Biochemist: The target is the transcription factor Pcc1 from Agaricomycotina: MSEPDAQWHRIVVRIPFASHKHATIAKQTIEVDAELQPQAVKRQLDVDDDTLIGSFETLTVRLARLAVNSFLENIDLVARTLAEFGDDAERGSDKEPAASIPAASR

The starting minibinder is: SIKALIDEEERGVREVVRALGLNPKSTRIVFRWFFLLMRAFLILVEPMGLEDDSPESERRQREILRVMREILLDQIGREAARARAEEAAAANN

The predicted pose of the binder on its target:
Amino acid sequence: MSEPDAQWHRIVVRIPFASHKHATIAKQTIEVDAELQPQAVKRQLDVDDDTLIGSFETLTVRLARLAVNSFLENIDLVARTLAEFGDDAERGSDKEPAASIPAASR
Amino acid sequence: SIKALIDEEERGVREVVRALGLNPKSTRIVFRWFFLLMRAFLILVEPMGLEDDSPESERRQREILRVMREILLDQIGREAARARAEEAAAANN
């Protein structure tokens, strides 16, 4: 059995959204940013039902706090946006509007 | 066009950053938030049916961007205050 002497700190943050689509939009928005310190911070984003799950492994507690704080800041911005427009995004997607046939509209 | 609207928003953010005199670290943070919001905007316009060039779609696009601008300006204000407090503390040590 290998010794658990790695100094990686593991934090999981779970953020409930109004729907699976809202959580997916949040994941898609946030995941675009590349990790700047991949040898020191590992991030994984998953959606489970209505919940966005941020999993972090970091070499130090300070890095964990910075990564989680940045994630929560990004979540706040996305959640405030979804509060204004998220219902419209769900309904519009169900209609398959002209936007899915752009050549026909031009 | 959507690209033109995003370029206009970016220019506005650059002016706010300059007017507030943000340090380079705070400036990088602000632009990370800006591009996060613009990514959310691009992801939202497709399911909302707003990707065409119609006047109605442009009106709605501008409404979303206005709300995002308000959110961002609020966040920028908090970052400016935090950075100013950090600099004042460092000057006292």
């Amino acid at each position: 059995m290998s010794e658990p002497d790695a100094q990686w700190h593991r934090i999981v943050v779970r953020i409930p959204f109004a729907s699976h689509k809202h959580a997916t939009i949040a994941k898609q928005t946030i995941e675009v940013d590349a990790e700047l310190q991949p040898q020191a911070v590992k991030r994984q984003l998953d959606v489970d039902d209505d919940t966005l799950i941020g999993s972090f492994e970091t070499l130090t507690v300070r890095l964990a706090r910075l990564a989680v704080n940045s994630f929560l800041e990004n979540i706040d911005l996305v959640a405030r946006t979804l509060a204004e427009f998220g219902d419209d995004a769900e309904r519009g997607s169900d209609k398959e509007p002209a936007a899915s046939i752009p050549a026909a509209s031009r | 066009s959507i690209k033109a609207l995003i370029d206009e928003e970016e220019r506005g953010v650059r002016e706010v950053v300059r007017a507030l005199g943000l340090n380079p670290k705070s400036t990088r943070i602000v632009f990370r938030w800006f591009f996060l919001l613009m990514r959310a905007f691009l992801i939202l316009v497709e399911p909302m049916g707003l990707e065409d060039d119609s006047p109605e779609s442009e009106r709605r696009q501008r409404e979303i961007l206005r709300v995002m601008r308000e959110i961002l300006l609020d966040q920028i204000g908090r970052e400016a205050a935090r950075a100013r407090a950090e600099e004042a503390a460092a000057a006292n040590n």

Structural biologist: All structures and binding outcomes here are computed, not measured.

Biochemist: Is the binder replacement Ala40Ser an upgrade over the starting design?

Structural biologist: No, it's a predicted downgrade. In binder helix 2, Ala40 rests against target Thr29. Serine hydrogen-bonds to that threonine instead, while binder Leu37 loses touch with target Leu77. This spot may prefer a nonpolar side chain.

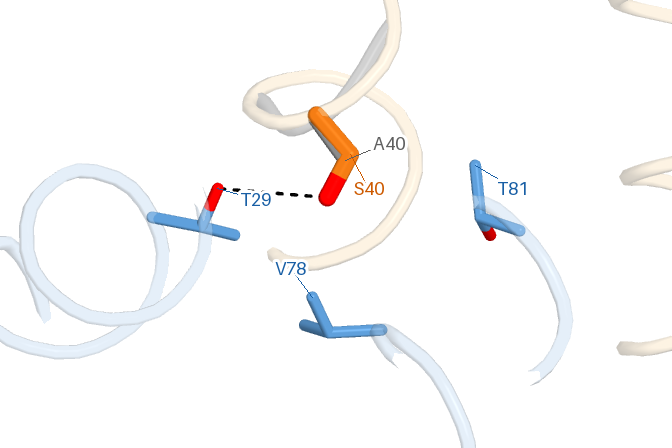
Ala40Ser, with the old side chain in gray, the new in orange, and target Thr29, Val78 and Thr81 in blue. Here and below, any dashes link polar atoms that lie close in one sampled model; the text follows the consensus of the predictions, so the two can differ.

Biochemist: The Ile71Trp mutant and its parent, the best design so far, bind about equally. True or false?

Structural biologist: False; the mutant is predicted to bind worse. Ile71, in helix 3, lies against target Arg80. Tryptophan also reaches target Thr81 and Glu84, but binder Val67 loses that glutamate and binder Asp74 loses its salt bridge to Arg80. The large ring probably crowds its neighbors.

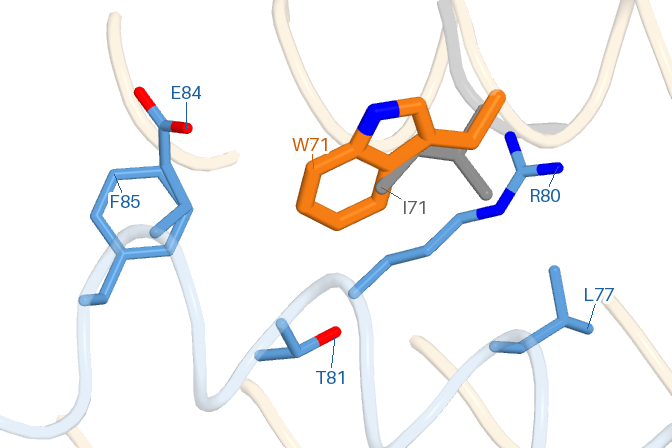
Ile71Trp beside target Arg80, Thr81 and Glu84.

Biochemist: After Ile71Thr, does the binder hold on more or less avidly?

Structural biologist: Less avidly, the prediction says. Threonine touches target Leu77 as well as Arg80, but binder Pro47 and Met48 lose target Ala89 and Asp88, respectively. Threonine is branched like isoleucine, yet may offer too little nonpolar surface.

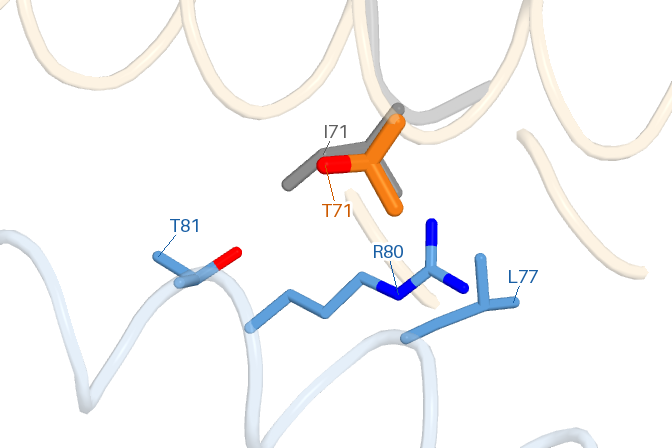
Ile71Thr near target Leu77, Arg80 and Thr81.

Biochemist: Is the binder improved by Leu44Phe?

Structural biologist: It appears not; modelled binding worsens. Leu44, in helix 2, only grazes the target. Phenylalanine settles against target Thr81 and Leu82, while binder Pro47 loses target Ala89, so making room for the ring may disturb the fit nearby.

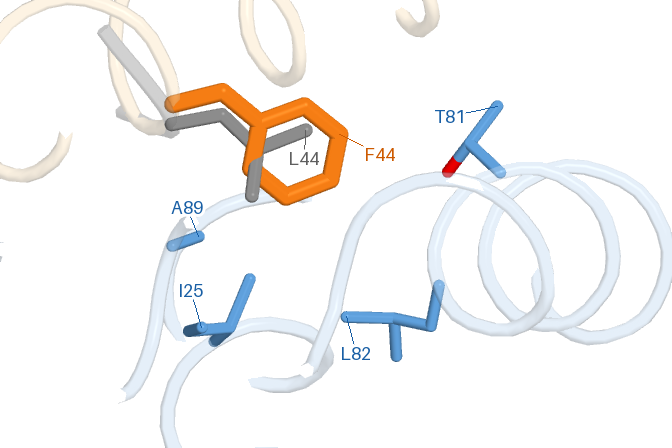
Leu44Phe among target Ile25, Thr81, Leu82 and Ala89.

Biochemist: Is Arg60Asn a step up from the parent?

Structural biologist: No, it's a sideways move in predicted binding. Arg60, in helix 3, forms a salt bridge with target Asp88, whereas asparagine makes no lasting contact. The bridge seems to contribute little. The starting design remains the parent.

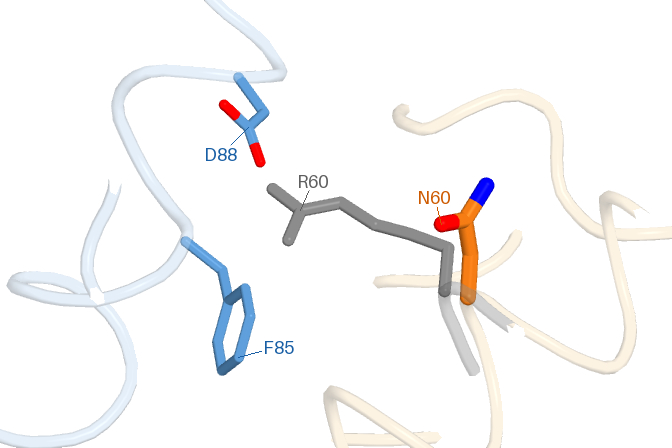
Arg60Asn with target Phe85 and Asp88.

Biochemist: Suppose I claim that Pro47Glu leaves binding about the same.

Structural biologist: False; this mutant is predicted to bind better and becomes the parent. Pro47, in helix 2, touches target Ala89 and Ser93, with a backbone hydrogen bond to the latter. Glutamate instead forms a salt bridge with target Lys21 and leans on Ile25. That pairing may outweigh the losses, which include binder Met48's contacts with target Asp88 and Ala89.

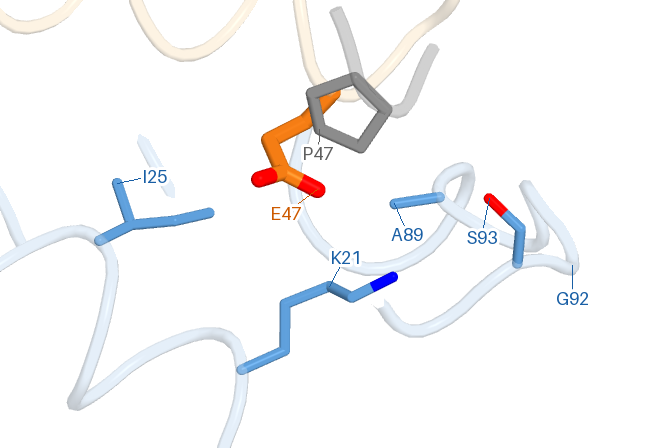
Pro47Glu with target Lys21, Ile25, Ala89 and Ser93.

Biochemist: Does Leu36His make binding more or less avid?

Structural biologist: Far less avid, as modelled. Binder Leu36, in helix 2, nestles against target Thr29, Ile30, Asn74 and Leu77. Histidine hydrogen-bonds to target Asp33 and Asn74 but gives up Thr29 and Leu77. Polar bonds apparently cannot replace that nonpolar packing.

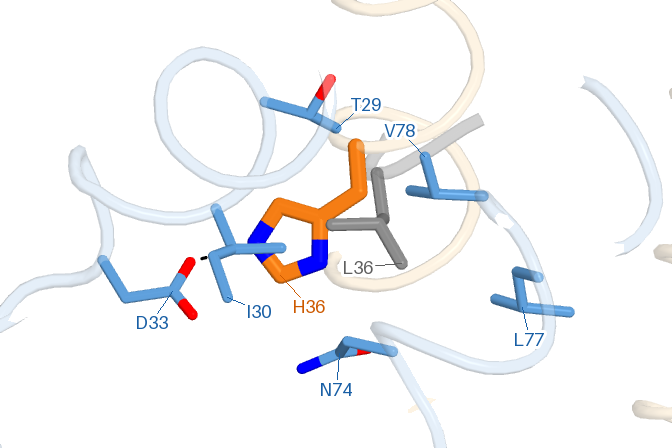
Leu36His among target Thr29, Ile30, Asp33, Asn74 and Leu77.

Biochemist: Does Ile43Tyr improve the binder?

Structural biologist: Apparently not; computed binding weakens. Ile43, in helix 2, meets target Ile25, Gln28 and Thr29. Tyrosine loses Thr29, although binder Leu36 and Leu44 pick up target Val78 and Phe85, respectively. A compact side chain probably fits this helical face better.

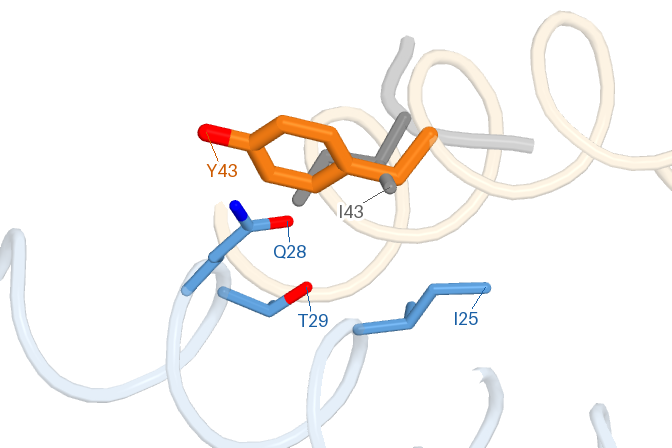
Ile43Tyr beside target Ile25, Gln28 and Thr29.

Biochemist: Are Arg39Trp and Met68Gln together an upgrade?

Structural biologist: Yes, a predicted upgrade, and both carry forward. Arg39, in helix 2, touches target Val32, hydrogen-bonds to the Thr29 backbone and pairs with Asp33. Tryptophan trades the polar links for packing against Thr29 and Val32. In helix 3, Gln68 touches target Thr81 as methionine does. Binder Met48 also regains target Asp88 and Ala89. The ring's broad surface may help, but neither replacement can be credited alone.

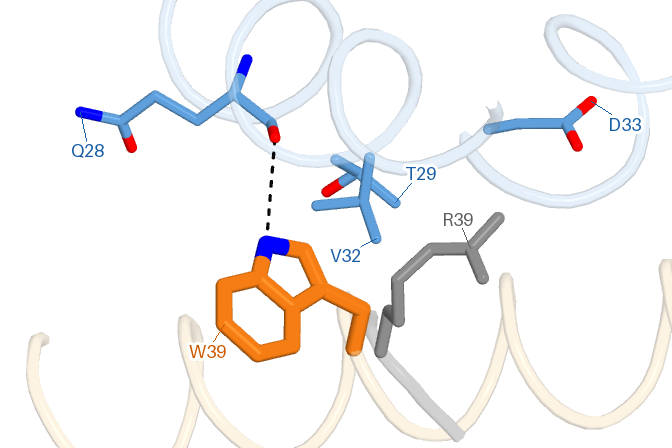
Arg39Trp near target Thr29, Val32 and Asp33.

Biochemist: True or false: the Ile71Gln mutant binds about as well as this new parent.

Structural biologist: False; it is predicted to bind far worse. Ile71 sits against target Arg80, but the mutant cannot be placed reliably on the target, so its contacts offer no explanation. Losing a nonpolar side chain is a plausible cause.

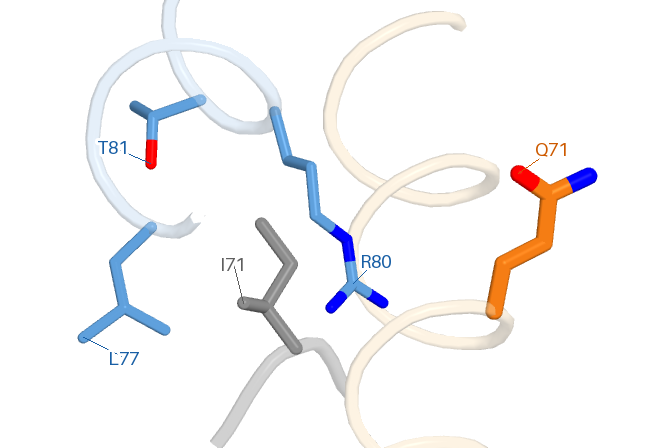
Ile71Gln laid onto the parent's pose, with target Leu77, Arg80 and Thr81.

Biochemist: With Glu47Leu and Glu56Gln, is binding more or less avid?

Structural biologist: Much less avid, by prediction. Glu47 pairs with target Lys21, while Glu56, in helix 3, has no stable target contact. The mutant's position on the target is uncertain. Leucine cannot form the salt bridge, which makes it the likelier culprit, but the two effects aren't separated.

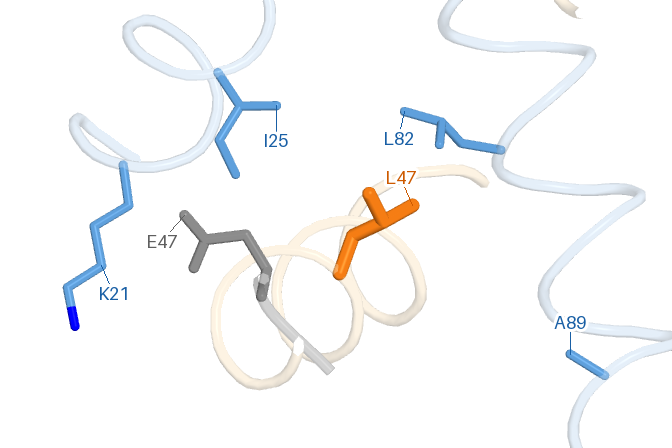
Glu47Leu with target Lys21, Ile25, Leu82 and Ala89.

Biochemist: Is the binder improved by Arg60Glu plus Ile71Leu?

Structural biologist: It appears not; expected binding falls sharply. Arg60 only brushes target Asp88 in this parent, and glutamate puts a like charge near it. Leu71 touches target Arg80 as isoleucine does. Repulsion or altered branching could be responsible; this mutant alone can't say which.

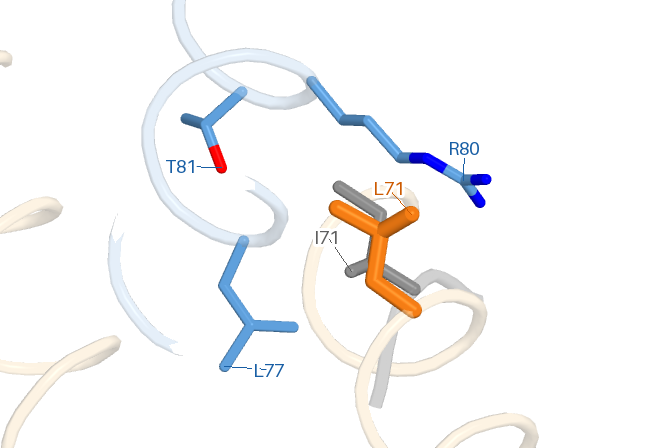
Ile71Leu beside target Leu77, Arg80 and Thr81.

Biochemist: Is Ala40Leu an upgrade over the parent?

Structural biologist: Yes, predicted binding improves, and this becomes the parent. Leucine keeps alanine's contact with target Thr29 and extends to Val78 and Thr81, while binder Met48 gains target Phe85. It seems to fill a largely nonpolar space between the target's helices that neither alanine nor serine can span.

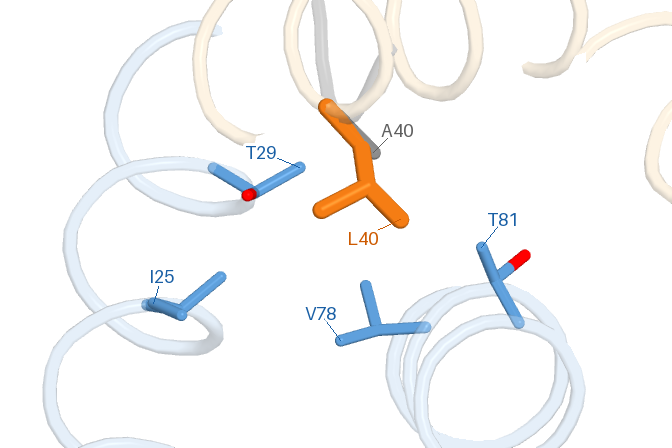
Ala40Leu among target Ile25, Thr29, Val78 and Thr81.

Biochemist: My claim is that the Glu46Lys mutant and the parent bind about equally.

Structural biologist: True, as computed, and the parent stays. Neither side chain at this helix 2 position holds a contact with the target, which probably explains why reversing the charge matters so little.

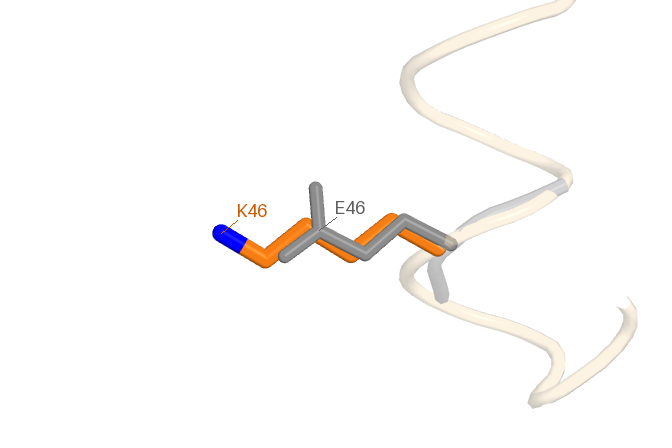
Glu46Lys, with no target residue close enough to draw.

Biochemist: After Trp33Tyr and Glu63Trp, does it bind more or less avidly?

Structural biologist: Less avidly, in the prediction. In helix 2, Tyr33 keeps tryptophan's contact with target Leu77 and adds a hydrogen bond to Glu73. In helix 3, residue 63 touches target Phe85 either way. However, binder Arg32 loses target Leu36, and binder Ile71 loses target Leu77. Those losses may matter, though neither replacement can be singled out.

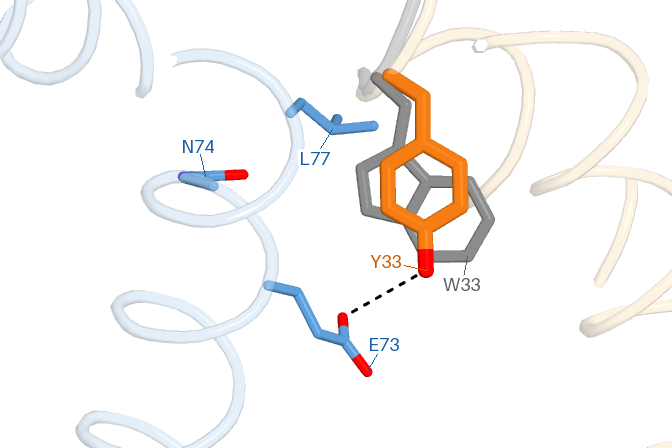
Trp33Tyr near target Glu73, Asn74 and Leu77.

Biochemist: Does Arg60Gln improve things?

Structural biologist: It appears not; modelled binding is about the same, so the parent is kept. Glutamine gives up arginine's salt bridge to target Asp88 and finds no regular partner, again suggesting that the bridge is dispensable.

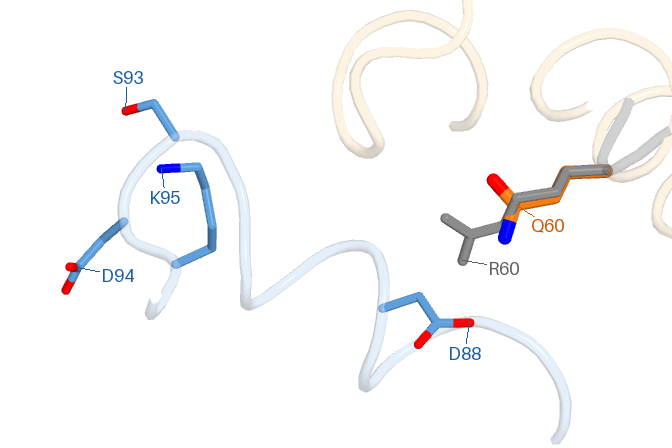
Arg60Gln with target Asp88, Ser93, Asp94 and Lys95.

Biochemist: Is Arg60Glu by itself an upgrade?

Structural biologist: No, it's a predicted sideways move and isn't kept. Even swapping the salt bridge for a like charge beside target Asp88 is tolerated. That points to Ile71Leu as the main problem in the earlier pair, although the parent has since acquired Leu40.

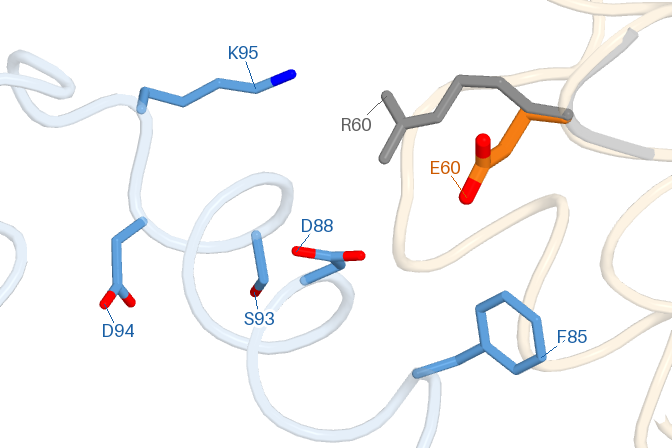
Arg60Glu with target Phe85, Asp88, Asp94 and Lys95.

Biochemist: Which design comes out best?

Structural biologist: The one carrying Arg39Trp, Ala40Leu, Pro47Glu and Met68Gln. It is predicted to bind far better than the starting design, with a confidently modelled interface.

Its sequence is: SIKALIDEEERGVREVVRALGLNPKSTRIVFRWFFLLMWLFLILVEEMGLEDDSPESERRQREILRVQREILLDQIGREAARARAEEAAAANN

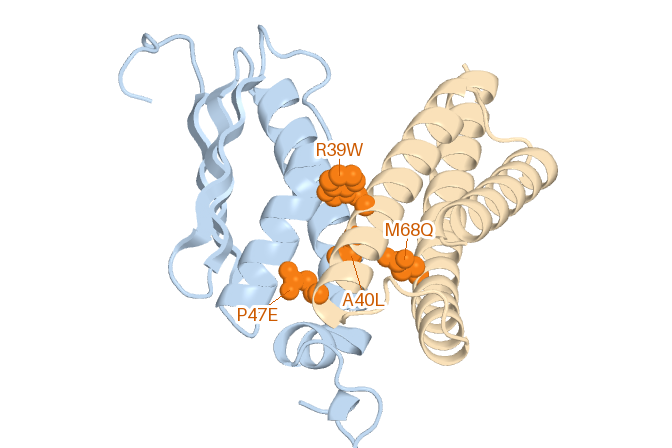
The final complex, with the target in pale blue, the binder in pale orange and side chains that differ from the start as orange spheres.

Biochemist: So what does this target want from a binder?

Structural biologist: The predictions favor well-fitted aliphatic side chains at the core. Binder Leu36, Leu40 and Ile43 surround target Thr29 and between them reach Ile25, Leu77, Val78 and Thr81. Binder Ile71 lies against target Arg80, where shape seems to count as well as nonpolar character. At the edge, the predictions favor glutamate at binder position 47, opposite target Lys21. Binder Trp39 and Gln68 are supported only as a pair.

They argue against polar replacements at binder positions 36, 40 and 71, and against aromatic rings at 43, 44 and 71, while 46 and 60 tolerate charge reversal. A new hydrogen bond or extra contact is no guarantee of better predicted binding when existing packing is lost along the way.